Side-chain changes in a minibinder against a bacterial DinB-like domain

The target was a bacterial DinB-like domain-containing protein: MENELSDRFEARWRFARGLTRDLLESLKTSELAFSPGSHLGPFWKHFRHLGRVQENYLRALETGKIVFGFDGASYSGDASKKPLLDYLDRLDVRLKQKLKTFEAARKIDWFGSTIDADTHLMRLADHEILHHGMFVVYVRLLGREFPSSWALWGL

The starting design was a 68-residue minibinder: MEKMTRENLKRAFKAKVNFFRKDVFDDDDDDDDEGSSEDKRLMALFVIVLLKSYGADDELAEELLKEF

Modelled complex:
Amino acid sequence: MENELSDRFEARWRFARGLTRDLLESLKTSELAFSPGSHLGPFWKHFRHLGRVQENYLRALETGKIVFGFDGASYSGDASKKPLLDYLDRLDVRLKQKLKTFEAARKIDWFGSTIDADTHLMRLADHEILHHGMFVVYVRLLGREFPSSWALWGL
Amino acid sequence: MEKMTRENLKRAFKAKVNFFRKDVFDDDDDDDDEGSSEDKRLMALFVIVLLKSYGADDELAEELLKEF
Repeated sequence: MENELSDRFEARWRFARGLTRDLLESLKTSELAFSPGSHLGPFWKHFRHLGRVQENYLRALETGKIVFGFDGASYSGDASKKPLLDYLDRLDVRLKQKLKTFEAARKIDWFGSTIDADTHLMRLADHEILHHGMFVVYVRLLGREFPSSWALWGL
Repeated sequence: MEKMTRENLKRAFKAKVNFFRKDVFDDDDDDDDEGSSEDKRLMALFVIVLLKSYGADDELAEELLKEF
């Protein structure tokens, strides 16, 4: 059922994005500017990147093809918590609006493979969780505590 | 669900890693080559772990990591 598939994605997305938001909300401005000496980029750009990838996935629901890139990129804020949180929240409003017209069986060209829109959206959630792994490294290098919600990762 | 071919997995890998570099490093001053290979390998490991859930085998994972 299309509603059942959308509900499964929404639950998974709430879990993944909730952890992202909890972490971002817990960080200080100085911590957002932190970059490891291994050229992984500053912490704040990873949060922007999560938003930009979400924009790529949202655009693919309209075009039928996933393309990672800057087309339609809408973040113009600085390296601070409030603009980044507002950005991610606006994207989630857009995502929820798209889910109201969601066609789970709609086909998406995913780098030459054809997948349905449900699988496409689950891969967006996969991407978010991938970056949680990188965020664990950042938090440990900063020597700070994780938000309490992250205890589910055994942290 | 359609099984991803080896070539499509490689295409997805390269697209993801390249966009991540451009968006997160914002580092055009070492575009004279491939940037730090150690940085690329670390990023590649995260993407490879994900691609294995999409059907990449250990042989493809080793091949992709060697490119970085």

The site on the target comprised helical stretches around His49 and His127, strands carrying Trp110 and Ser113, and loops bearing His39, Phe68 and Phe111. The binder faced it with two helices joined by an acidic loop. All structures and binding changes described here were computed by a structure prediction model, not measured. Each round mutated the parent, the best design up to that point.

In the first round, binder Lys16 was changed to Ala, and the predicted effect was, in a word, neutral. Lysine had hydrogen-bonded to target His49 and His127, whereas alanine kept only the packing against Phe68. Those bonds apparently added little, perhaps because burying a charge offsets their benefit. The parent was retained.

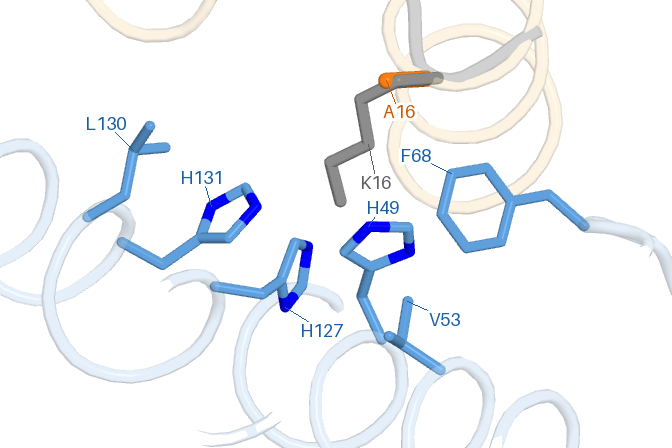
Lys16 to Ala near target His49, Phe68 and His127, with the old side chain gray, the new one orange and target residues blue. Dashes in these pictures mark polar contacts in a single prediction; some don't hold up in repeat predictions, and the text doesn't count them.

When Leu50 to Tyr was applied, predicted binding persisted essentially unchanged. Leucine lay against target Asp126 and Leu130 from the second helix. Tyrosine kept both, reached His127 and hydrogen-bonded to the Arg123 backbone. There was evidently room for a ring but no clear reward, and leucine stayed.

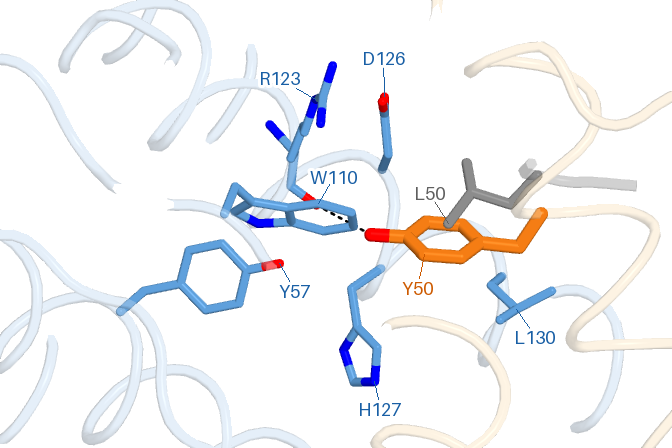
Leu50 to Tyr beside target Arg123, Asp126, His127 and Leu130.

With Ala15 to Ser, Lys16 to Gln and Phe25 to Met present, the binder's modelled hold remained about the same. Serine still met target Phe111, glutamine gave up the histidine bonds but kept Phe68, and methionine touched His39 without Leu40. The lysine's bonds again looked dispensable, and none of these mutations was adopted.

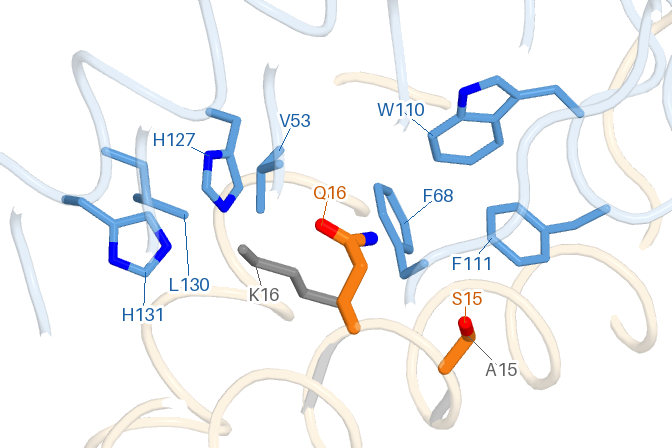
Lys16 to Gln and Ala15 to Ser near target Phe68, Phe111 and His127.

With Asp39 to Glu in place, the binder was predicted to outbind the parent. This second-helix aspartate had contacted only target His39. Glutamate, one methylene longer, lay along Gly37, His39 and Leu40 and hydrogen-bonded to the backbone of Ser38 and His39. The extra reach probably let its carboxylate find the loop's backbone amides. This design became the parent.

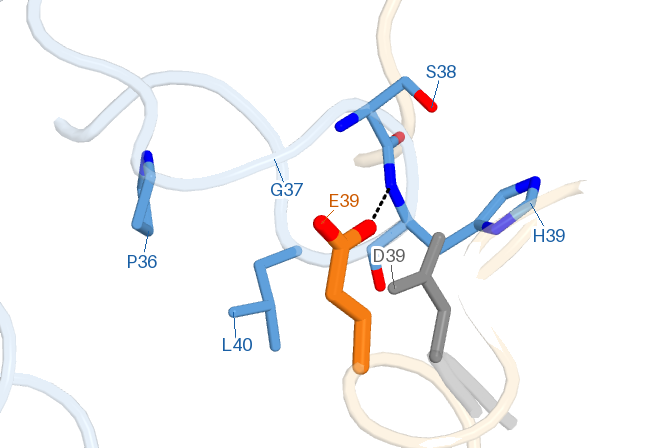
Binder Asp39 to Glu beside target Gly37, Ser38, His39 and Leu40.

For Ala15 to Val, Phe20 to Val and Leu50 to Tyr together, the prediction was much worse, and the set was dropped. Val15 kept target Phe68 and Phe111, and Tyr50 bonded to Tyr57. Val20, however, only grazed His49, where phenylalanine had packed against His46, His131 and Met134. Since Tyr50 had been tolerated alone, suspicion fell on the valines, whose branching close to the backbone also suits helices poorly.

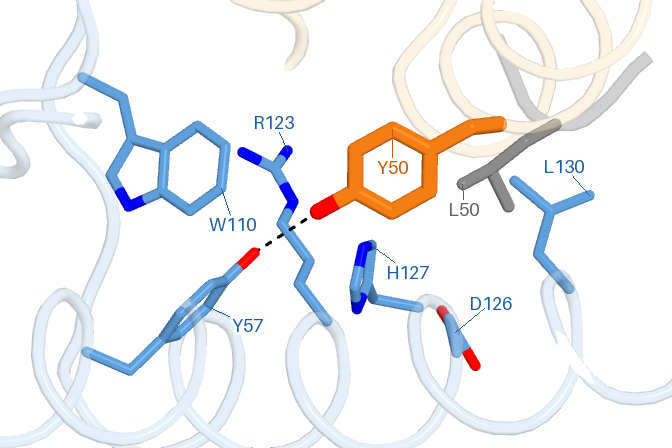
Leu50 to Tyr near target Tyr57, Asp126, His127 and Leu130.

When Ala15 to Ser, Glu39 to Asp and Phe46 to Leu were applied, binding was expected to weaken. Ser15 lost target Phe68, Asp39 lost the bonds to the loop backbone, and Leu46 kept Leu130 and Met134 but missed Gly133. Undoing the glutamate was a plausible cause, though not an isolated one. The parent stood.

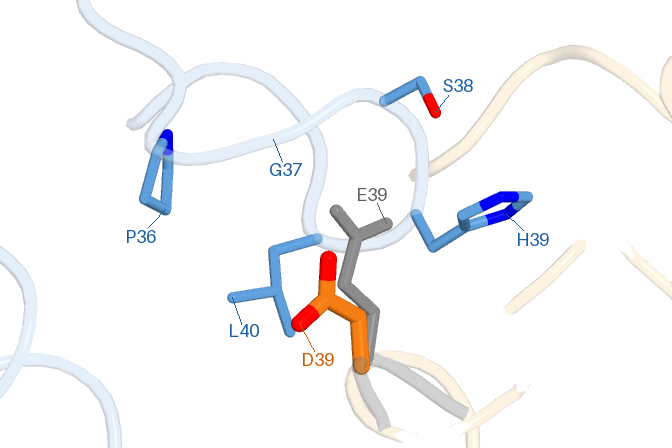
Binder Glu39 to Asp beside target Ser38, His39 and Leu40.

Given Met1 to Phe, Val47 to Met and Tyr54 to Phe, the computed hold on the target changed little. The first two positions lost only marginal contacts. Phe54, lacking the hydroxyl, gave up the bond to target Asp126, but stayed against Trp110, reached Phe68 and bonded to Arg123 through its backbone. The hydroxyl seemed expendable in this combination, which was not carried forward.

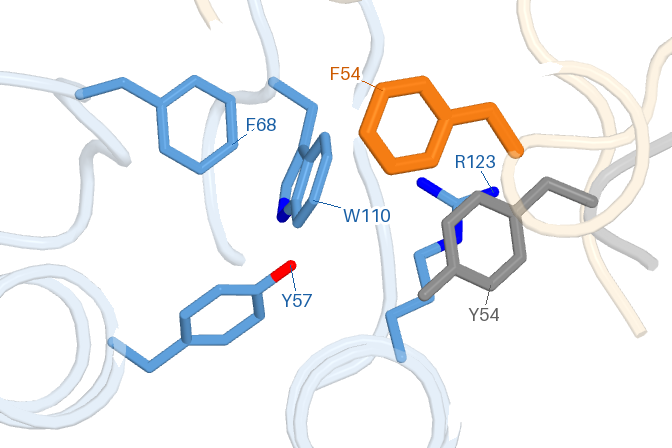
Tyr54 to Phe near target Phe68, Trp110 and Arg123, with the old binder laid onto the new pose.

With Asp29 to Leu in place, the model had the binder matching the parent. This loop aspartate had no stable partner, and leucine merely brushed target His39. A hydrophobic side chain presumably found too little surface to bury there, and aspartate remained.

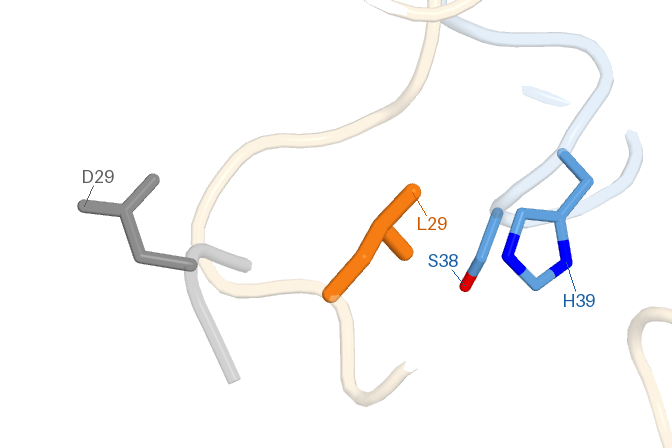
Asp29 to Leu near target Ser38 and His39, with the old binder laid onto the new pose.

The predicted verdict on Glu39 to Leu was simply worse. Leucine packed against target Leu40 and Met134, but its hydrocarbon side chain could not reproduce the bonds to the Ser38 and His39 backbone. Nonpolar contact alone seemed a poor exchange, so glutamate was kept.

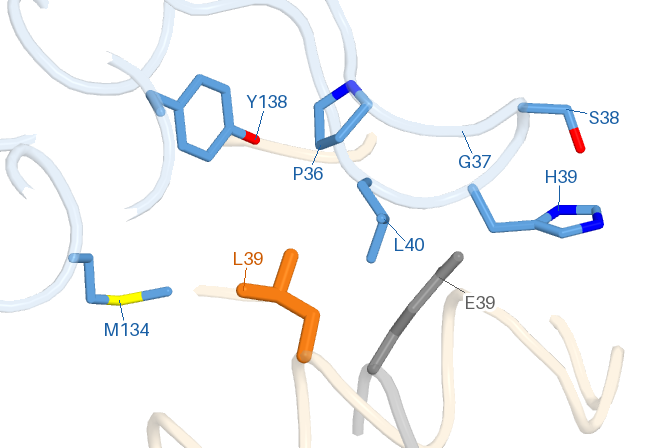
Binder Glu39 to Leu near target Ser38, His39, Leu40 and Met134.

When Asp26 to Asn, Glu39 to Leu and Leu50 to Phe were combined, predicted binding stayed roughly level. Leu39 again lacked the loop bonds, now resting on target Pro36 and Leu40. Asn26 remained peripheral, while Phe50 added Ile129 to its neighbours Asp126 and Leu130. The accompanying mutations may have offset the leucine's cost, but the parent was not displaced.

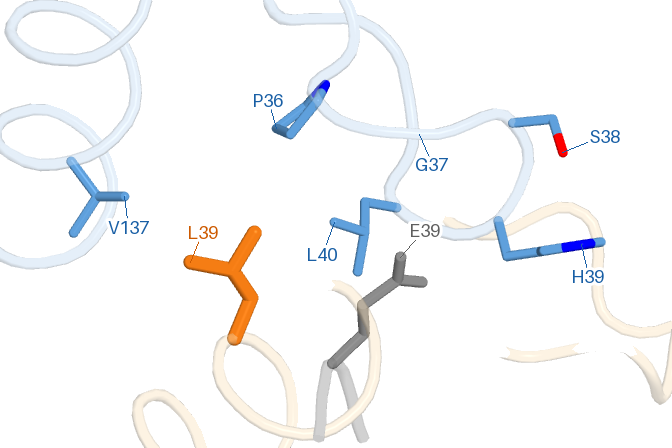
Binder Glu39 to Leu near target Pro36, His39 and Leu40.

With Ala12 to Pro, Ala15 to Ser and Asp27 to Glu present, the modelled hold loosened sharply, and the binder could not be placed reliably. The first-helix alanines had faced the target's aromatic residues, Ala12 against Trp110 and Phe111, while Asp27 had no lasting contact. Proline, which interrupts a helix's hydrogen bonding, was the likeliest cause, although no new contacts were available to confirm it. The variant was discarded.

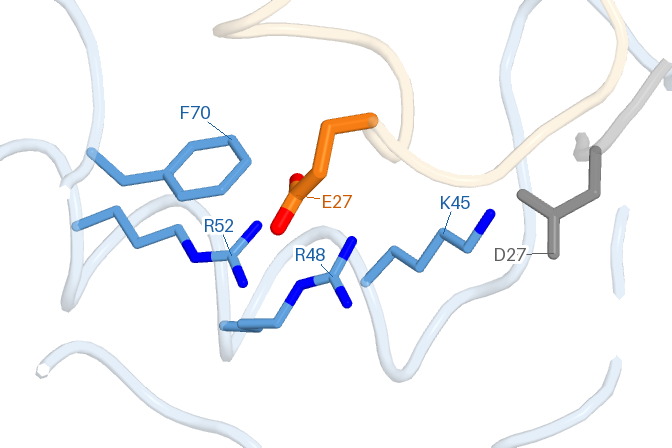
Asp27 to Glu with target Lys45, Arg48, Arg52 and Phe70, the variant laid onto the earlier design's pose.

With Lys16 to Tyr, Asp27 to Arg and Leu51 to Met in place, the binder appeared in the model to outbind the parent, which it replaced. Tyr16 exchanged the lysine's histidine bonds for one to target Tyr57, and nestled among Phe68, Trp110, Phe111 and His127. A ring plausibly filled this aromatic pocket as lysine, alanine and glutamine had not. Arg27 and Met51 made no consistent contact, which pointed to the tyrosine without proving its role.

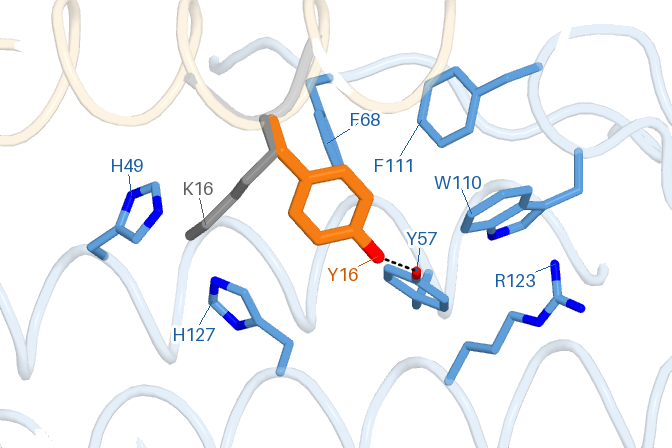
Lys16 to Tyr among target Tyr57, Phe68, Trp110, Phe111 and His127.

Summed up in a word, the forecast for Tyr54 to Met was worse. Methionine still touched target Trp110 and Arg123 but lost the Asp126 bond, and binder Tyr16 lost contact with Phe111. Because phenylalanine had been tolerated without that bond, albeit alongside other mutations, the missing ring was the more likely explanation. Tyrosine stayed.

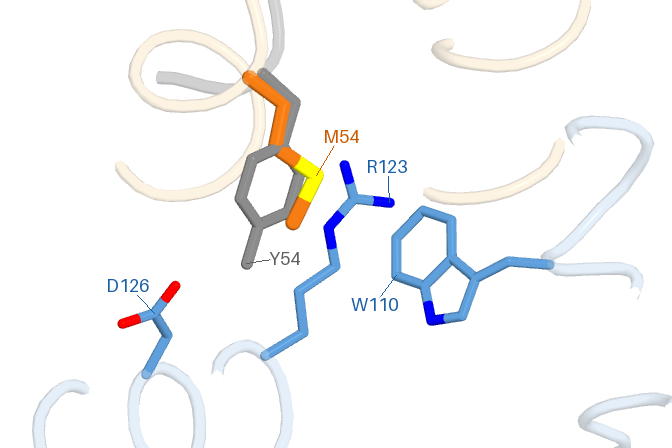
Tyr54 to Met beside target Trp110, Arg123 and Asp126.

When Tyr16 to Gln, Phe46 to Val and Tyr54 to Met were applied, computed binding weakened greatly. Of the target's aromatic pocket, Gln16 retained only Phe68. Val46 still met Leu130 and Met134, and Met54 again lacked the Asp126 bond. Removing both rings from around Trp110 probably compounded the loss, though the valine may have contributed. All were rejected.

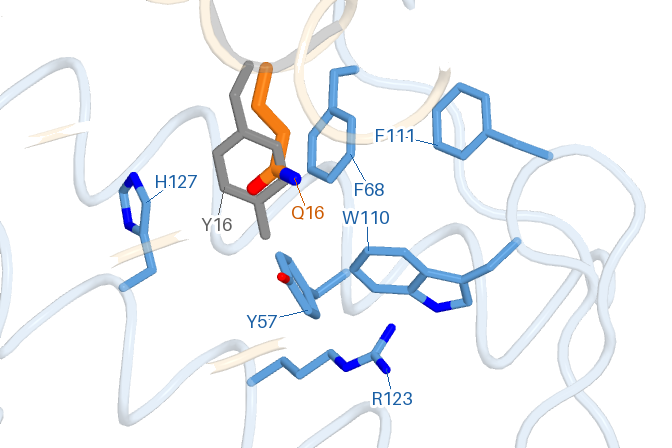
Tyr16 to Gln among target Tyr57, Phe68, Trp110, Phe111 and His127.

Given Phe19 to Gln, Ser36 to Val and Leu50 to His, the predicted grip was far looser, and the parent was retained. Phe19 had spanned target His49, Arg52, Val53 and Phe68 through Phe70, whereas glutamine managed only Phe68 and a bond to the Gly69 backbone. Binder Asp23 also lost its salt bridge to Arg48. Val36 scarcely reached the target and His50 kept leucine's partners, so losing the broad ring seemed the main cause.

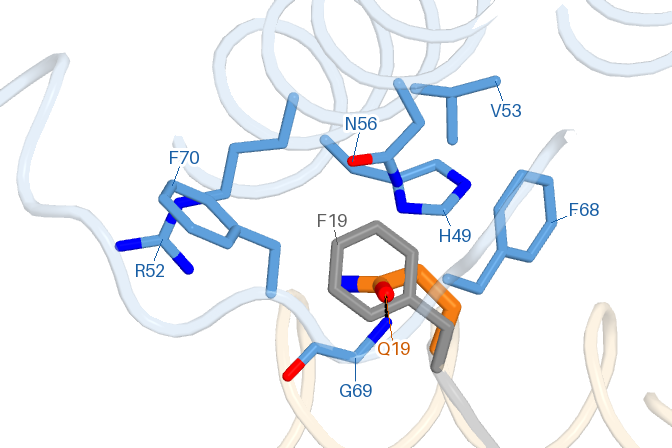
Phe19 to Gln near target His49, Arg52, Val53, Phe68, Gly69 and Phe70.

With Arg11 to Tyr in place, the binder was expected to match the parent. Both side chains lay against target Phe111, but only arginine bonded to its backbone. That bond appeared dispensable when a ring covered the same surface, and the mutation was not adopted.

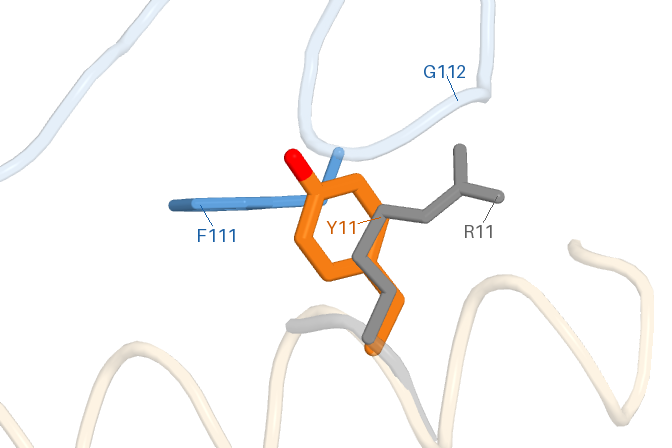
Arg11 to Tyr beside target Phe111 and Gly112.

For Asp23 to Tyr, the modelled outcome was much worse. This first-helix aspartate had formed salt bridges with target Arg48 and Arg52 and a hydrogen bond with His49. Tyrosine kept the main-chain bond to Arg48 and leaned on Arg52 and Phe70, while binder Phe19 and Lys22 lost Phe70. The ring thus forfeited the charge pairing and may have crowded its neighbours. Aspartate was preserved.

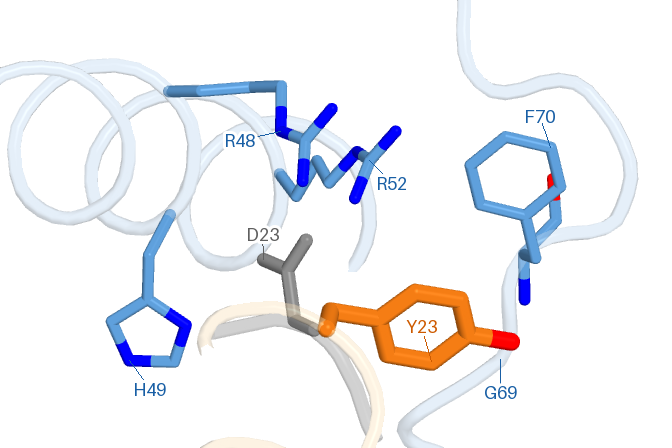
Asp23 to Tyr near target Arg48, His49, Arg52 and Phe70.

When Phe20 to Leu, Phe25 to Met and Glu38 to Gln were applied, predicted binding strengthened, and all were carried forward. The mutated residues' own contacts did not explain this: Leu20 kept only target His49, Met25 kept His39 and Leu40, and Gln38 left the interface. However, binder Val24 regained His46, and Arg27 now hydrogen-bonded to target Ser38. Smaller side chains may have let this region settle, with leucine suiting the helix better than valine had.

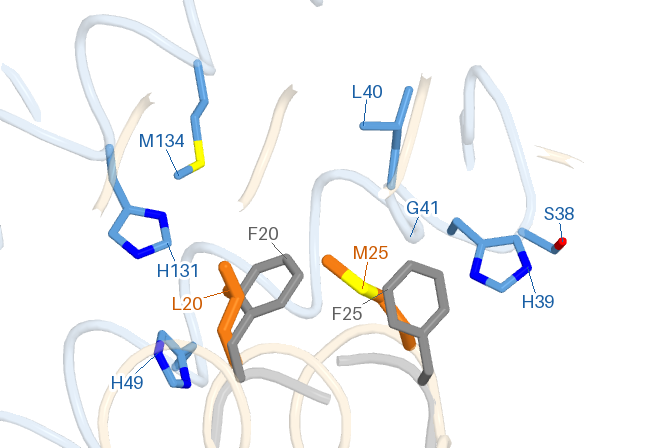
Phe20 to Leu and Phe25 to Met near target His39, Leu40, His49 and His131.

That variant was the best overall, with a confidently modelled interface and predicted binding far better than at the start. It carried Tyr16, Leu20, Met25, Arg27, Gln38, Glu39 and Met51, and its sequence was: MEKMTRENLKRAFKAYVNFLRKDVMDRDDDDDDEGSSQEKRLMALFVIVLMKSYGADDELAEELLKEF

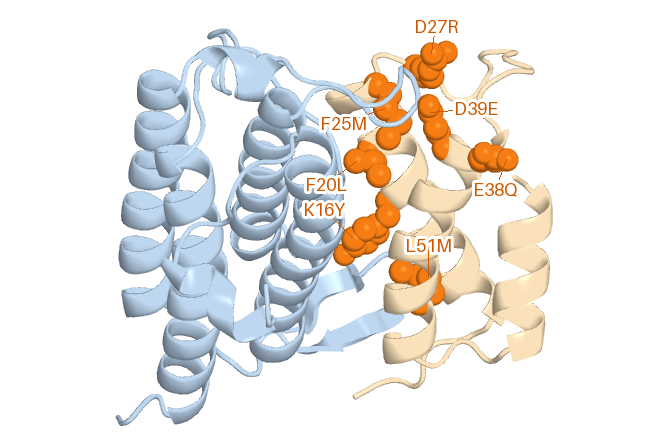
The final complex, with the target pale blue, the binder pale orange and side chains that differ from the start as orange spheres.

Taken together, the predictions favored an acidic residue at binder position 23, facing target Arg48 and Arg52, and an aromatic ring at 54, against Trp110. At 39 they favored glutamate, long and polar enough to reach the backbone around target His39. These preferences each had support from a single mutation. Combined mutations further suggested tyrosine at 16 in the aromatic pocket, phenylalanine at 19 across Val53 and the Phe68 loop, and alanine at 12 against Trp110 and Phe111. Leucine at 20 and methionine at 25 were favored only as part of a set, and phenylalanine at 46, over target Leu130 and Met134, was never bettered.

The predictions argued against removing the charge at binder position 23 or the ring at 54 and, less certainly, against proline or added valines in the first helix and glutamine in place of the rings at 16 and 19. Larger or more hydrophobic side chains at 11, 29 and 50 brought no computed gain on their own, so added contact seemed worthwhile only where its chemistry complemented the target.